# Fitting a helical minibinder to a DUF2958 protein

The surface this binder covers is a largely hydrophobic stretch of a DUF2958 domain-containing protein from Coriobacteriia. Loops rich in phenylalanine, tryptophan and leucine lie beside an alanine-rich helix, with acidic side chains at the edges. The binder is a 93-residue miniprotein with three helices. Every structure and binding outcome here is a prediction, with no experimental measurement behind it.

Target sequence: MPSGPMDEGSEEMQKLVTKAIEGKAPALYETDIEGRDPFEAVAVAHYFSVFNGWDWYMTEYDPASRMAYGFVNGLEGEFGYFSIAEFEQANKAAGFELIERDAYWRPRRLSDIDRIG

Starting binder: DDPRDEDIRERQREFVERIYNAYREAKGGKELSEEDLDEMLKILEHVFNEYFFRIVLKAASSGAKTREEFMEKLTEEFMEEFKEILKELQKRR

Modelled complex:
């Protein structure tokens, strides 16, 4: 059971992008360095869905568009874009964090994440 | 490490099992080949990538009063969309 009632909806939900994440996240395309293994990029945030068990590892973020880039560990794992705005909209419609930001996440290289390997 | 609740993981496993069983029934109830499993997973990813927010909105409008009711309705709507896409692909073959 969640610790609070779903039906009140008046409490602010978990922020999916904090000031700390915005300060750490490279802009879109900044981790696309010629000759570098893309798995050396740092995941500054981690998100997961309680619905289907997918993970998203953010390596880049644009606050203006609220688009992120990173590694999407769903079926086979692949790099891709995902919208923080869409995650927020889904959570608002659900009335709870259908997609959660991992509050225990510490930034680390994609190559250092056990679930990806 | 992982803050996720074991009950949440159990629900996720049950969801995947429902997808598998629905797909197997659509294929005549026989054991699935590796190619079948690849198709199943691609359709699942497609539904999530393209229809998820619409499915969430449908579930939100269903009158669910608890998180559990909402998750069940969300599962039902997702399953329905998954079956529709599978049906459309089978028509083209």
């Amino acid at each position: 059971m969640p610790s609070g009632p779903m039906d009140e909806g008046s409490e602010e939900m978990q922020k999916l992008v904090t000031k700390a994440i915005e300060g750490k996240a490279p802009a879109l395309y900044e981790t696309d360095i010629e000759g570098r293994d893309p798995f050396e990029a740092v995941a500054v945030a981690h998100y997961f869905s309680v619905f289907n068990g997918w993970d998203w590892y953010m390596t880049e973020y644009d606050p203006a568009s609220r688009m992120a880039y990173g590694f999407v560990n769903g079926l086979e794992g692949e790099f891709g874009y995902f919208s923080i705005a869409e995650f927020e909209q889904a959570n608002k419609a659900a009335g709870f964090e259908l997609i959660e930001r991992d509050a225990y996440w510490r930034p680390r290289r994609l190559s250092d994440i056990d679930r990806i390997g | 490490d992982d803050p996720r609740d074991e009950d949440i993981r159990e629900r996720q496993r049950e969801f995947v099992e429902r997808i598998y069983n629905a797909y197997r029934e659509a294929k005549g109830g026989k054991e699935l080949s590796e190619e079948d499993l690849d198709e199943m997973l691609k359709i699942l990813e497609h539904v999530f990538n393209e229809y998820f927010f619409r499915i969430v909105l449908k579930a939100a409008s269903s009158g669910a009063k608890t998180r559990e009711e909402f998750m069940e309705k969300l599962t039902e709507e997702f399953m329905e969309e998954f079956k529709e896409i599978l049906k459309e692909l089978q028509k083209r073959r």

Each round mutates the parent sequence, meaning the best design so far, and is compared with it. Mutations always refer to the binder.

## Helices 2 and 3 on the hydrophobic surface

Round 1 makes E45→Y and V56→Q in helix 2. E45 lies against target W54, near the like-charged E78, and V56 rests on target A90. The pair is predicted to impair binding severely, and the binder cannot be placed reliably. Tyrosine may crowd the tryptophan, or glutamine may bury a polar group against the alanine.

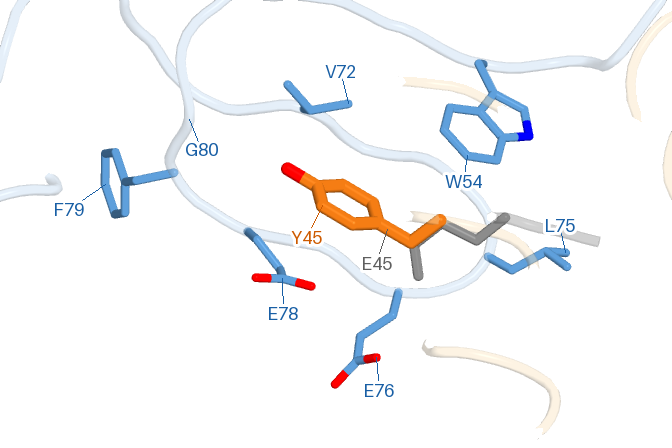
E45→Y near target W54, L75 and E78, with the old side chain in gray, the new one in orange and target residues in blue. Throughout, dashed lines are the polar contacts of just the one model drawn; the discussion ignores those that don't recur across predictions.

Round 2 combines R67→E and L74→A in helix 3, where R67 touches target F96 and L74 touches target F51 and L98. Predicted binding is essentially unchanged. Glutamate still meets F96, while alanine keeps only F51. Binder M71 loses F96, but binder F70 gains L98, perhaps covering for the shortened side chain.

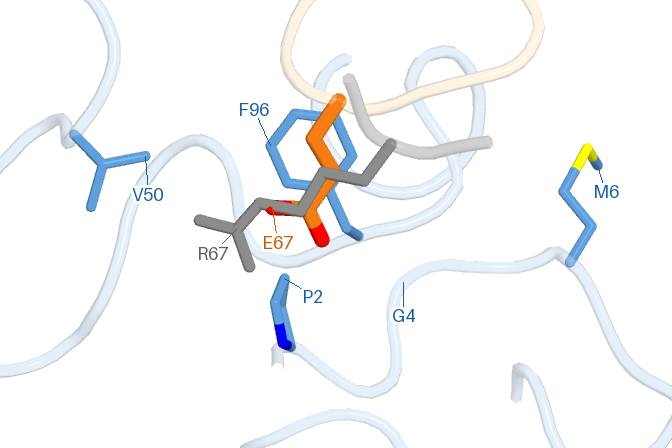
R67→E beside target F96, V50 and M6.

Round 3 changes the arginine against target F96 on its own, with R67→L. The variant comes out behind in the prediction, and its placement is uncertain. An aromatic neighbor evidently does not guarantee that leucine will fit. Since glutamate was tolerated in round 2, this position may prefer a polar tip.

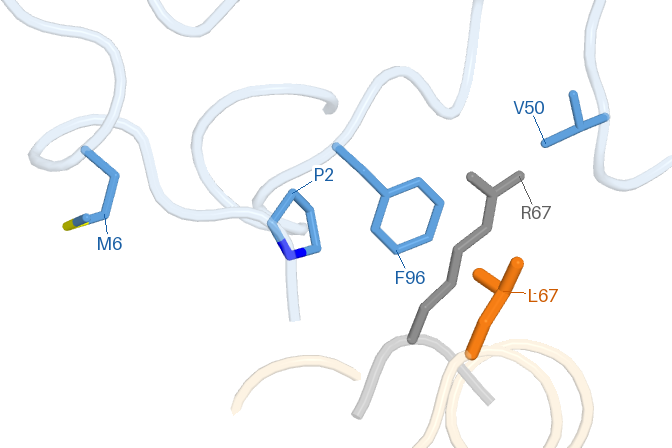
R67→L with target F96, V50 and M6.

Round 4 pairs K42→F, at a position with no steady target contact, with L74→Y, at the leucine against target F51 and L98. This is a poorer predicted binder, with no dependable binding geometry. Tyrosine may be too large for a space that accepted alanine, though the added phenylalanine could also be responsible.

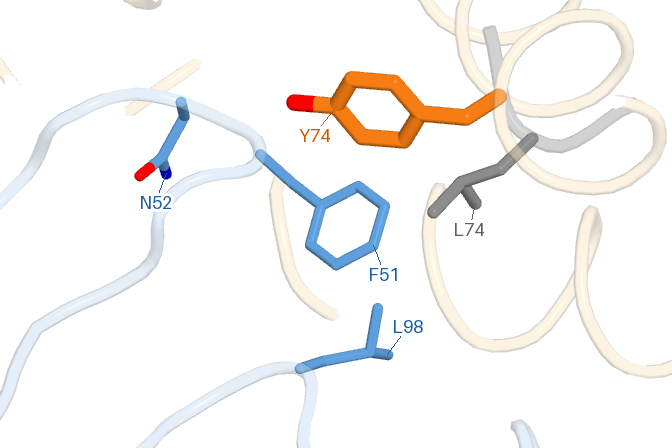
L74→Y with target F51, N52 and L98.

## Around target W54, L75 and F96

In round 5, Q12→N shortens a helix 1 residue lying on target N52 and G53, and E45→G removes the side chain next to target W54 and E78. The prediction hardly moves. Asparagine only grazes N52 and W54, and glycine only grazes W54. The original contacts may be modest, or relief of the repulsion with E78 may offset their loss.

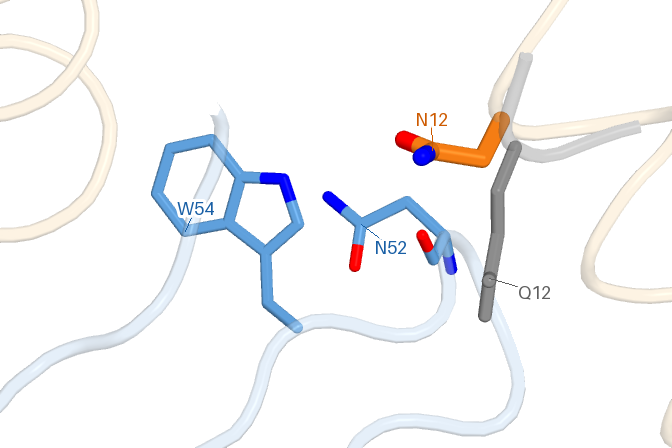
Q12→N near target N52 and W54, with the old binder superimposed on the new pose.

Round 6 repeats R67→L and adds F70→L. Both original residues touch target F96, and F70 also covers target A94. The combination is computed to be unfavorable and yields no trustworthy pose. Because R67→L alone gave a similar result, little can be concluded about leucine at 70.

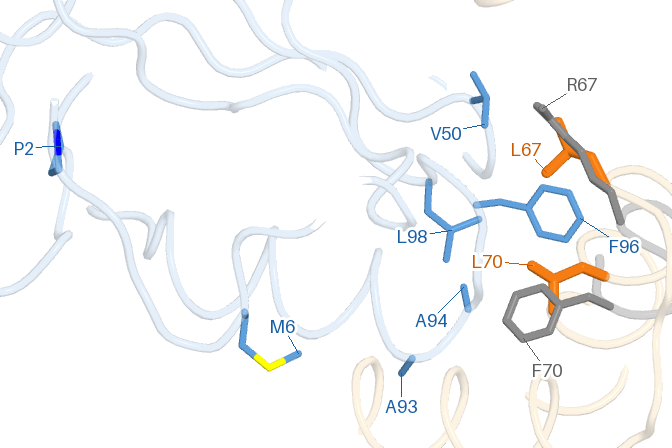
F70→L and R67→L near target A94, F96 and L98.

Round 7 introduces L41→P, replacing a contact with target L75, and T66→L, in a loop with no consistent target contact. Predicted binding is greatly reduced, and the complex is poorly defined. Proline is the likelier cause, since it lacks the backbone NH that a helix uses for hydrogen bonding, but the two mutations are not separated.

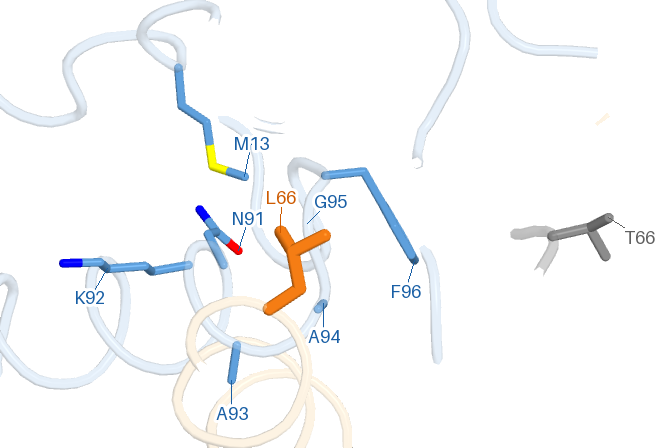
T66→L near target A93, A94 and G95, with the variant superimposed on the earlier design's pose.

## The N-terminal loop and the target's alanine-rich helix

Round 8 tries R4→M and L57→V. R4, in the binder's N-terminal loop, leans on target F48, and L57 only brushes target A93. The variant comes out about level in the prediction. Methionine finds no lasting partner and valine still just brushes A93, suggesting that neither original side chain is essential in this parent.

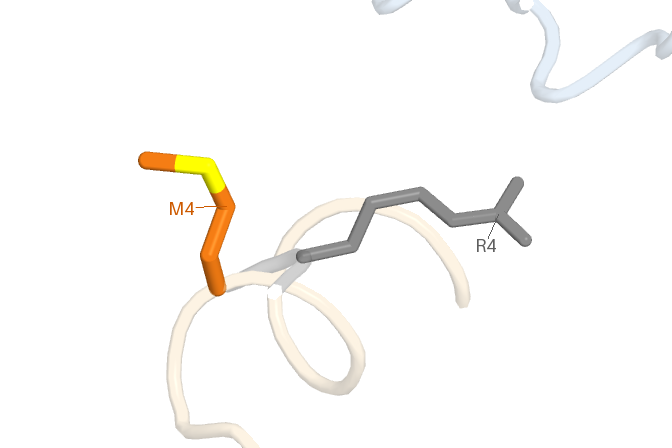
R4→M, with the old binder superimposed on the new pose and no target residue close enough to be drawn.

Round 9 makes F52→L, at a ring in contact with target F51 and L98, and R67→Q, beside target F96. Together they are predicted to impair binding, leaving the binder's position in doubt. Leucine may underfill the ring's space. Glutamine could also contribute, if position 67 needs a charge rather than just polarity.

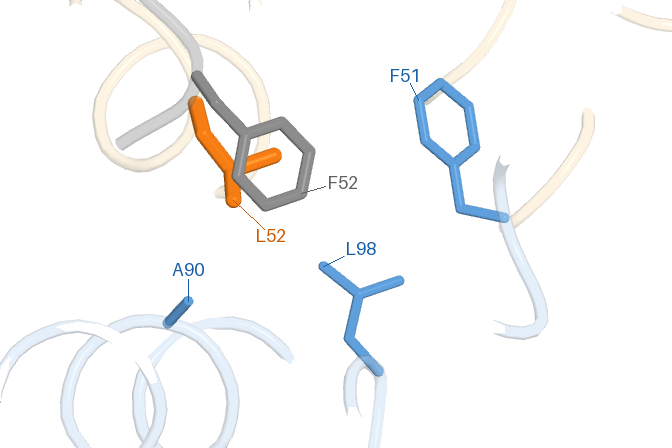
F52→L with target F51, A90 and L98.

Round 10 replaces two helix 2 phenylalanines, with F48→W and F53→R. Binder F48 sits on target W54 and W56, and F53 on target A90. The change is computed to be roughly neutral. Tryptophan extends to target F51 and N52, and arginine forms a salt bridge with target E86 and a hydrogen bond to Q89. Meanwhile, binder R4 leaves target F48 and binder E45 leaves W54. Such losses may cancel the gains, so attractive new contacts need not mean better predicted binding.

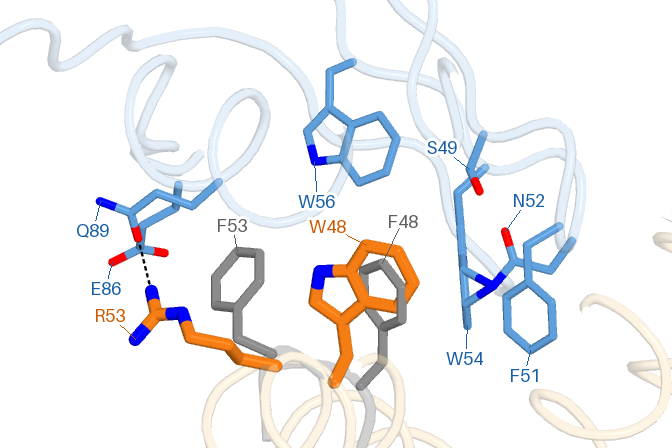
F48→W and F53→R among target F51, N52, W54, W56, E86 and Q89.

Round 11 brings A60→F, against target A93, and F70→P, against target A94 and F96. The result is a much poorer predicted binder that settles into no reliable pose. A large ring may not fit where two alanines meet, and proline probably distorts helix 3 while giving up hydrophobic coverage.

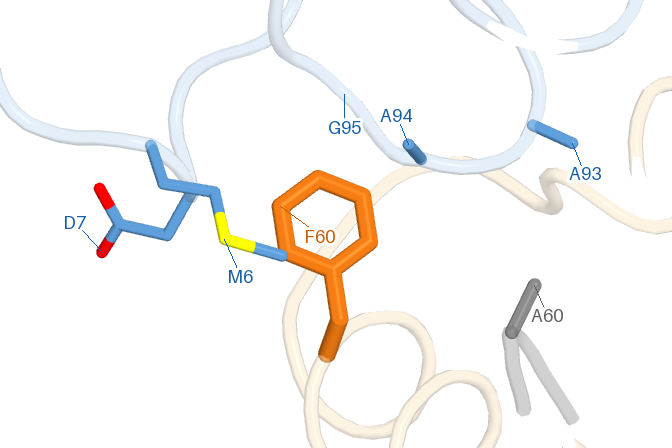
A60→F near target A93, A94 and G95, with the variant superimposed on the earlier design's pose.

## The acidic edge and the patch around target F51

Round 12 combines L41→K, next to target L75, with R67→E, next to target F96. This pair is predicted to improve binding and becomes the parent sequence. Lysine keeps the L75 contact and adds a salt bridge with target E76, while glutamate stays on F96. Binder D2 gains target Y104, and binder E45 loses W54. Lysine plausibly suits this edge because its carbon chain can cover a leucine while its charge reaches an acid, although the credit belongs to the pair.

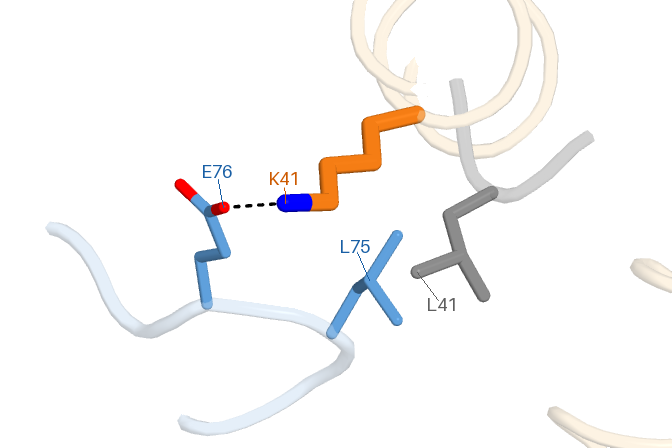
L41→K beside target L75 and E76.

Round 13 tests D1→P, where the aspartate skims target Y104, with L74→E, where the leucine meets target F51 and L98. The variant comes out far behind in the prediction and cannot be positioned with confidence. Burying a carboxylate among hydrophobic residues is costly, which makes position 74 the more likely culprit.

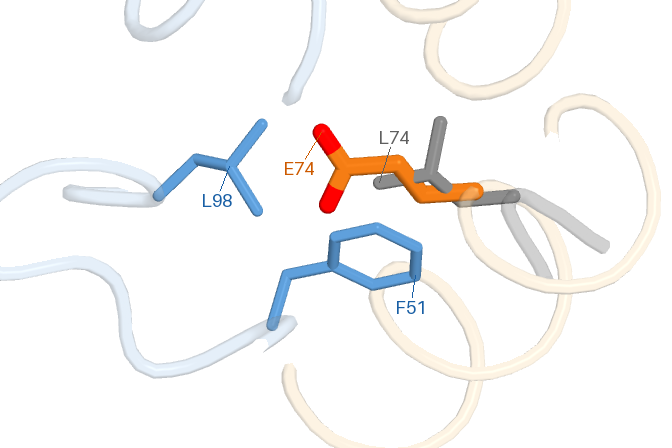
L74→E near target F51 and L98, with the variant superimposed on the earlier design's pose.

Round 14 restores arginine beside target F96 with E67→R, and makes L74→I against target F51 and L98. Predicted binding is reduced. Both new residues keep those partners, and binder N49 gains a hydrogen bond to target E78, but binder D2 and P3 lose target Y104 and binder Q12 loses G53. Glutamate may be preferable at 67, or isoleucine's branched shape may fit less well; the local contacts do not settle it.

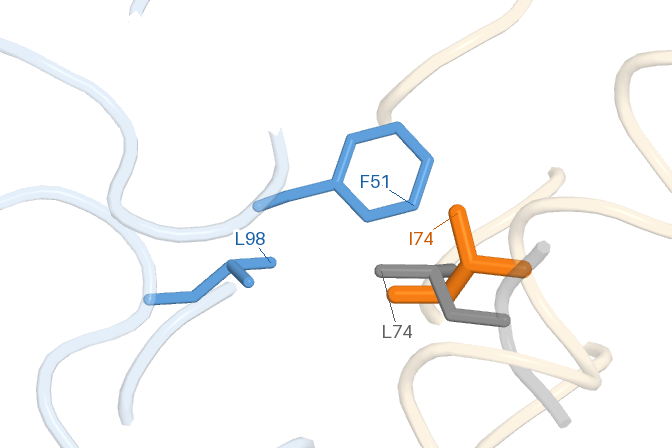
L74→I with target F51 and L98.

Round 15 enlarges two residues, with F15→W and M71→F. F15 touches target F51 and N52, and M71 touches target V50, F51 and F96. The pair is computed to be strongly unfavorable. Each new ring keeps the same partners, yet binder F52 and F78 both lose target F51. The extra bulk probably disturbs the close fit of the cluster around that residue.

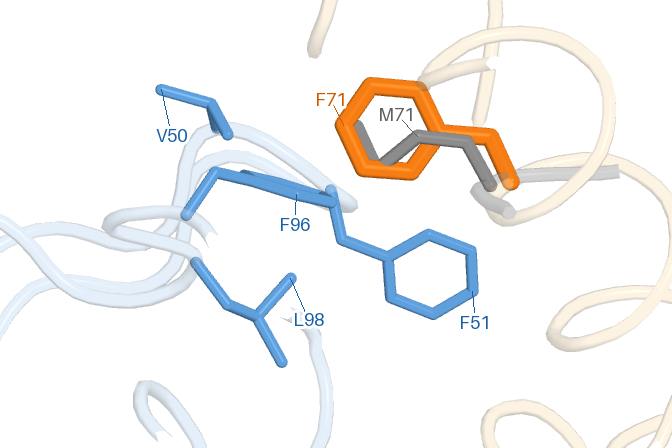
M71→F among target V50, F51, F96 and L98.

## From target W54 to the alanine-rich helix

Round 16 makes only E45→Q, neutralizing the charge near target E78. The variant is a poorer predicted binder. Glutamine lies against target W54 and E78, while binder D2 and P3 lose target Y104 and binder I8 moves from target F48 to V50. The local contacts do not explain the decline, and removing an apparent repulsion proves to be no sure gain.

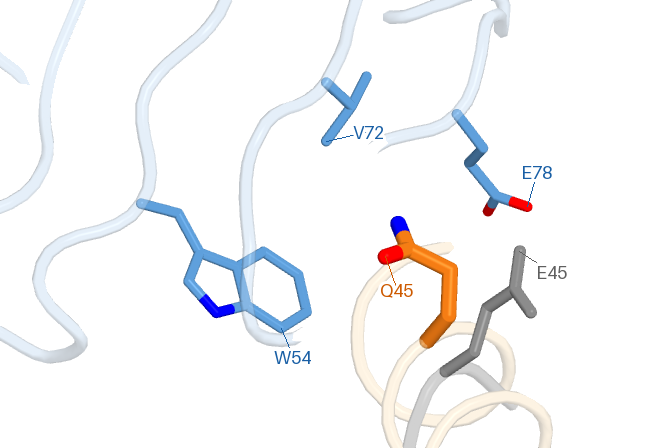
E45→Q with target W54, V72 and E78.

Round 17 pairs F48→Q, at the binder ring on target W54 and W56, with L57→E, at the fringe of target A93. Predicted binding is improved, and both mutations join the parent sequence. Glutamine stays against W54 and hydrogen-bonds to target N52, while glutamate remains marginal to A93. The pose also shifts: binder D2 and P3 leave target Y104, D2 forms a salt bridge with target R115, and P3 meets target H46. Binder R4 loses its salt bridge with target E100. The new hydrogen bond and the repositioning may both help, and neither mutation is tested alone.

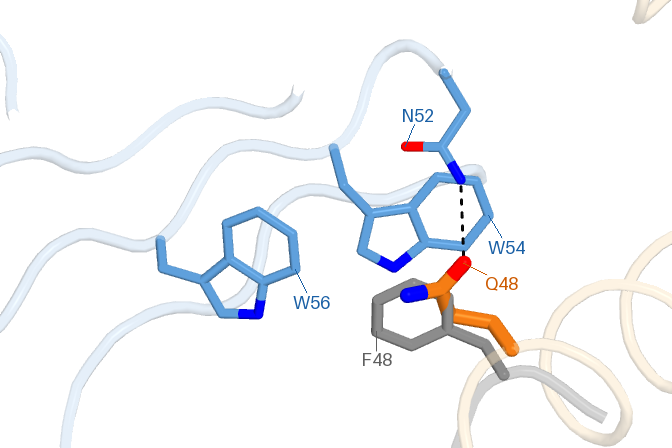
F48→Q with target N52, W54 and W56.

Round 18 makes the single mutation F53→V, where the ring now lies on target Q89 and A90. Valine comes out ahead in the prediction and is carried forward. It contacts target E86 and Q89, and binder V56 gains target A93 and A94. A compact side chain probably lets helix 2 sit closer to the target's helix, which the long arginine of round 10 may not have allowed.

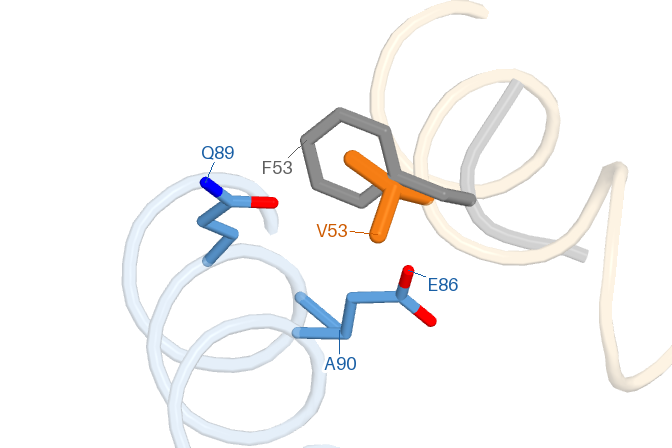
F53→V beside target E86, Q89 and A90.

Round 19 tries V16→R, at a contact with target L75, and F70→M, at the ring on target A94 and F96. Predicted binding stays about the same, so the parent is retained. Arginine makes no steady contact, and binder F15 and L44 lose target N52 and W54, respectively. Methionine keeps both of the ring's partners, suggesting that a flexible hydrophobic chain can serve here.

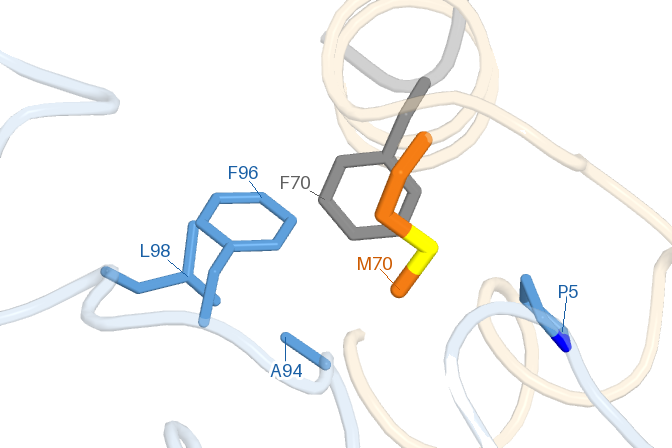
F70→M with target A94, F96 and L98.

## The interface as a whole

The best design is the one from round 18, carrying L41→K, F48→Q, F53→V, L57→E and R67→E. It is a far better predicted binder than the start, and its interface is modelled with confidence.

Final binder: DDPRDEDIRERQREFVERIYNAYREAKGGKELSEEDLDEMKKILEHVQNEYFVRIVEKAASSGAKTEEEFMEKLTEEFMEEFKEILKELQKRR

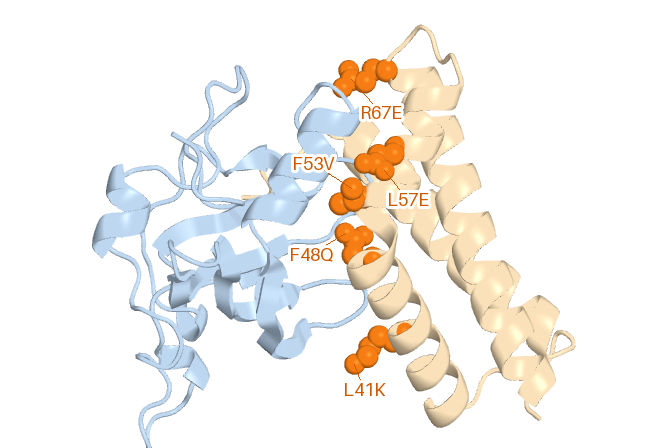
The final complex, with the target in pale blue, the binder in pale orange and side chains that differ from the start as orange spheres.

The predictions favor a closely fitted hydrophobic center. Binder F15, F52, M71, L74 and F78 surround target F51, with F52, M71 and L74 also reaching L98. Binder F70 covers target A94 and F96, and methionine appears acceptable there. Along the target's alanine-rich helix, the favored side chains are compact: valine at binder position 53, the only improvement traced to a single mutation, with V56 and A60 retained.

Around that center, the predictions favor polar side chains with suitable partners: binder K41 against target E76 and E78, binder Q48 hydrogen-bonded to target N52 beside W54, and glutamate at 67 beside target F96. Each arrived as part of a pair. In the final model, the binder's N-terminal loop adds salt bridges from D2 to target R115 and from R4 to target D55.

The predictions argue against leucine at binder position 67 and glutamine at 45, each unfavorable alone. Paired mutations also suggest avoiding proline within the helices, a charge at 74, and larger aromatic rings crowded around target F51.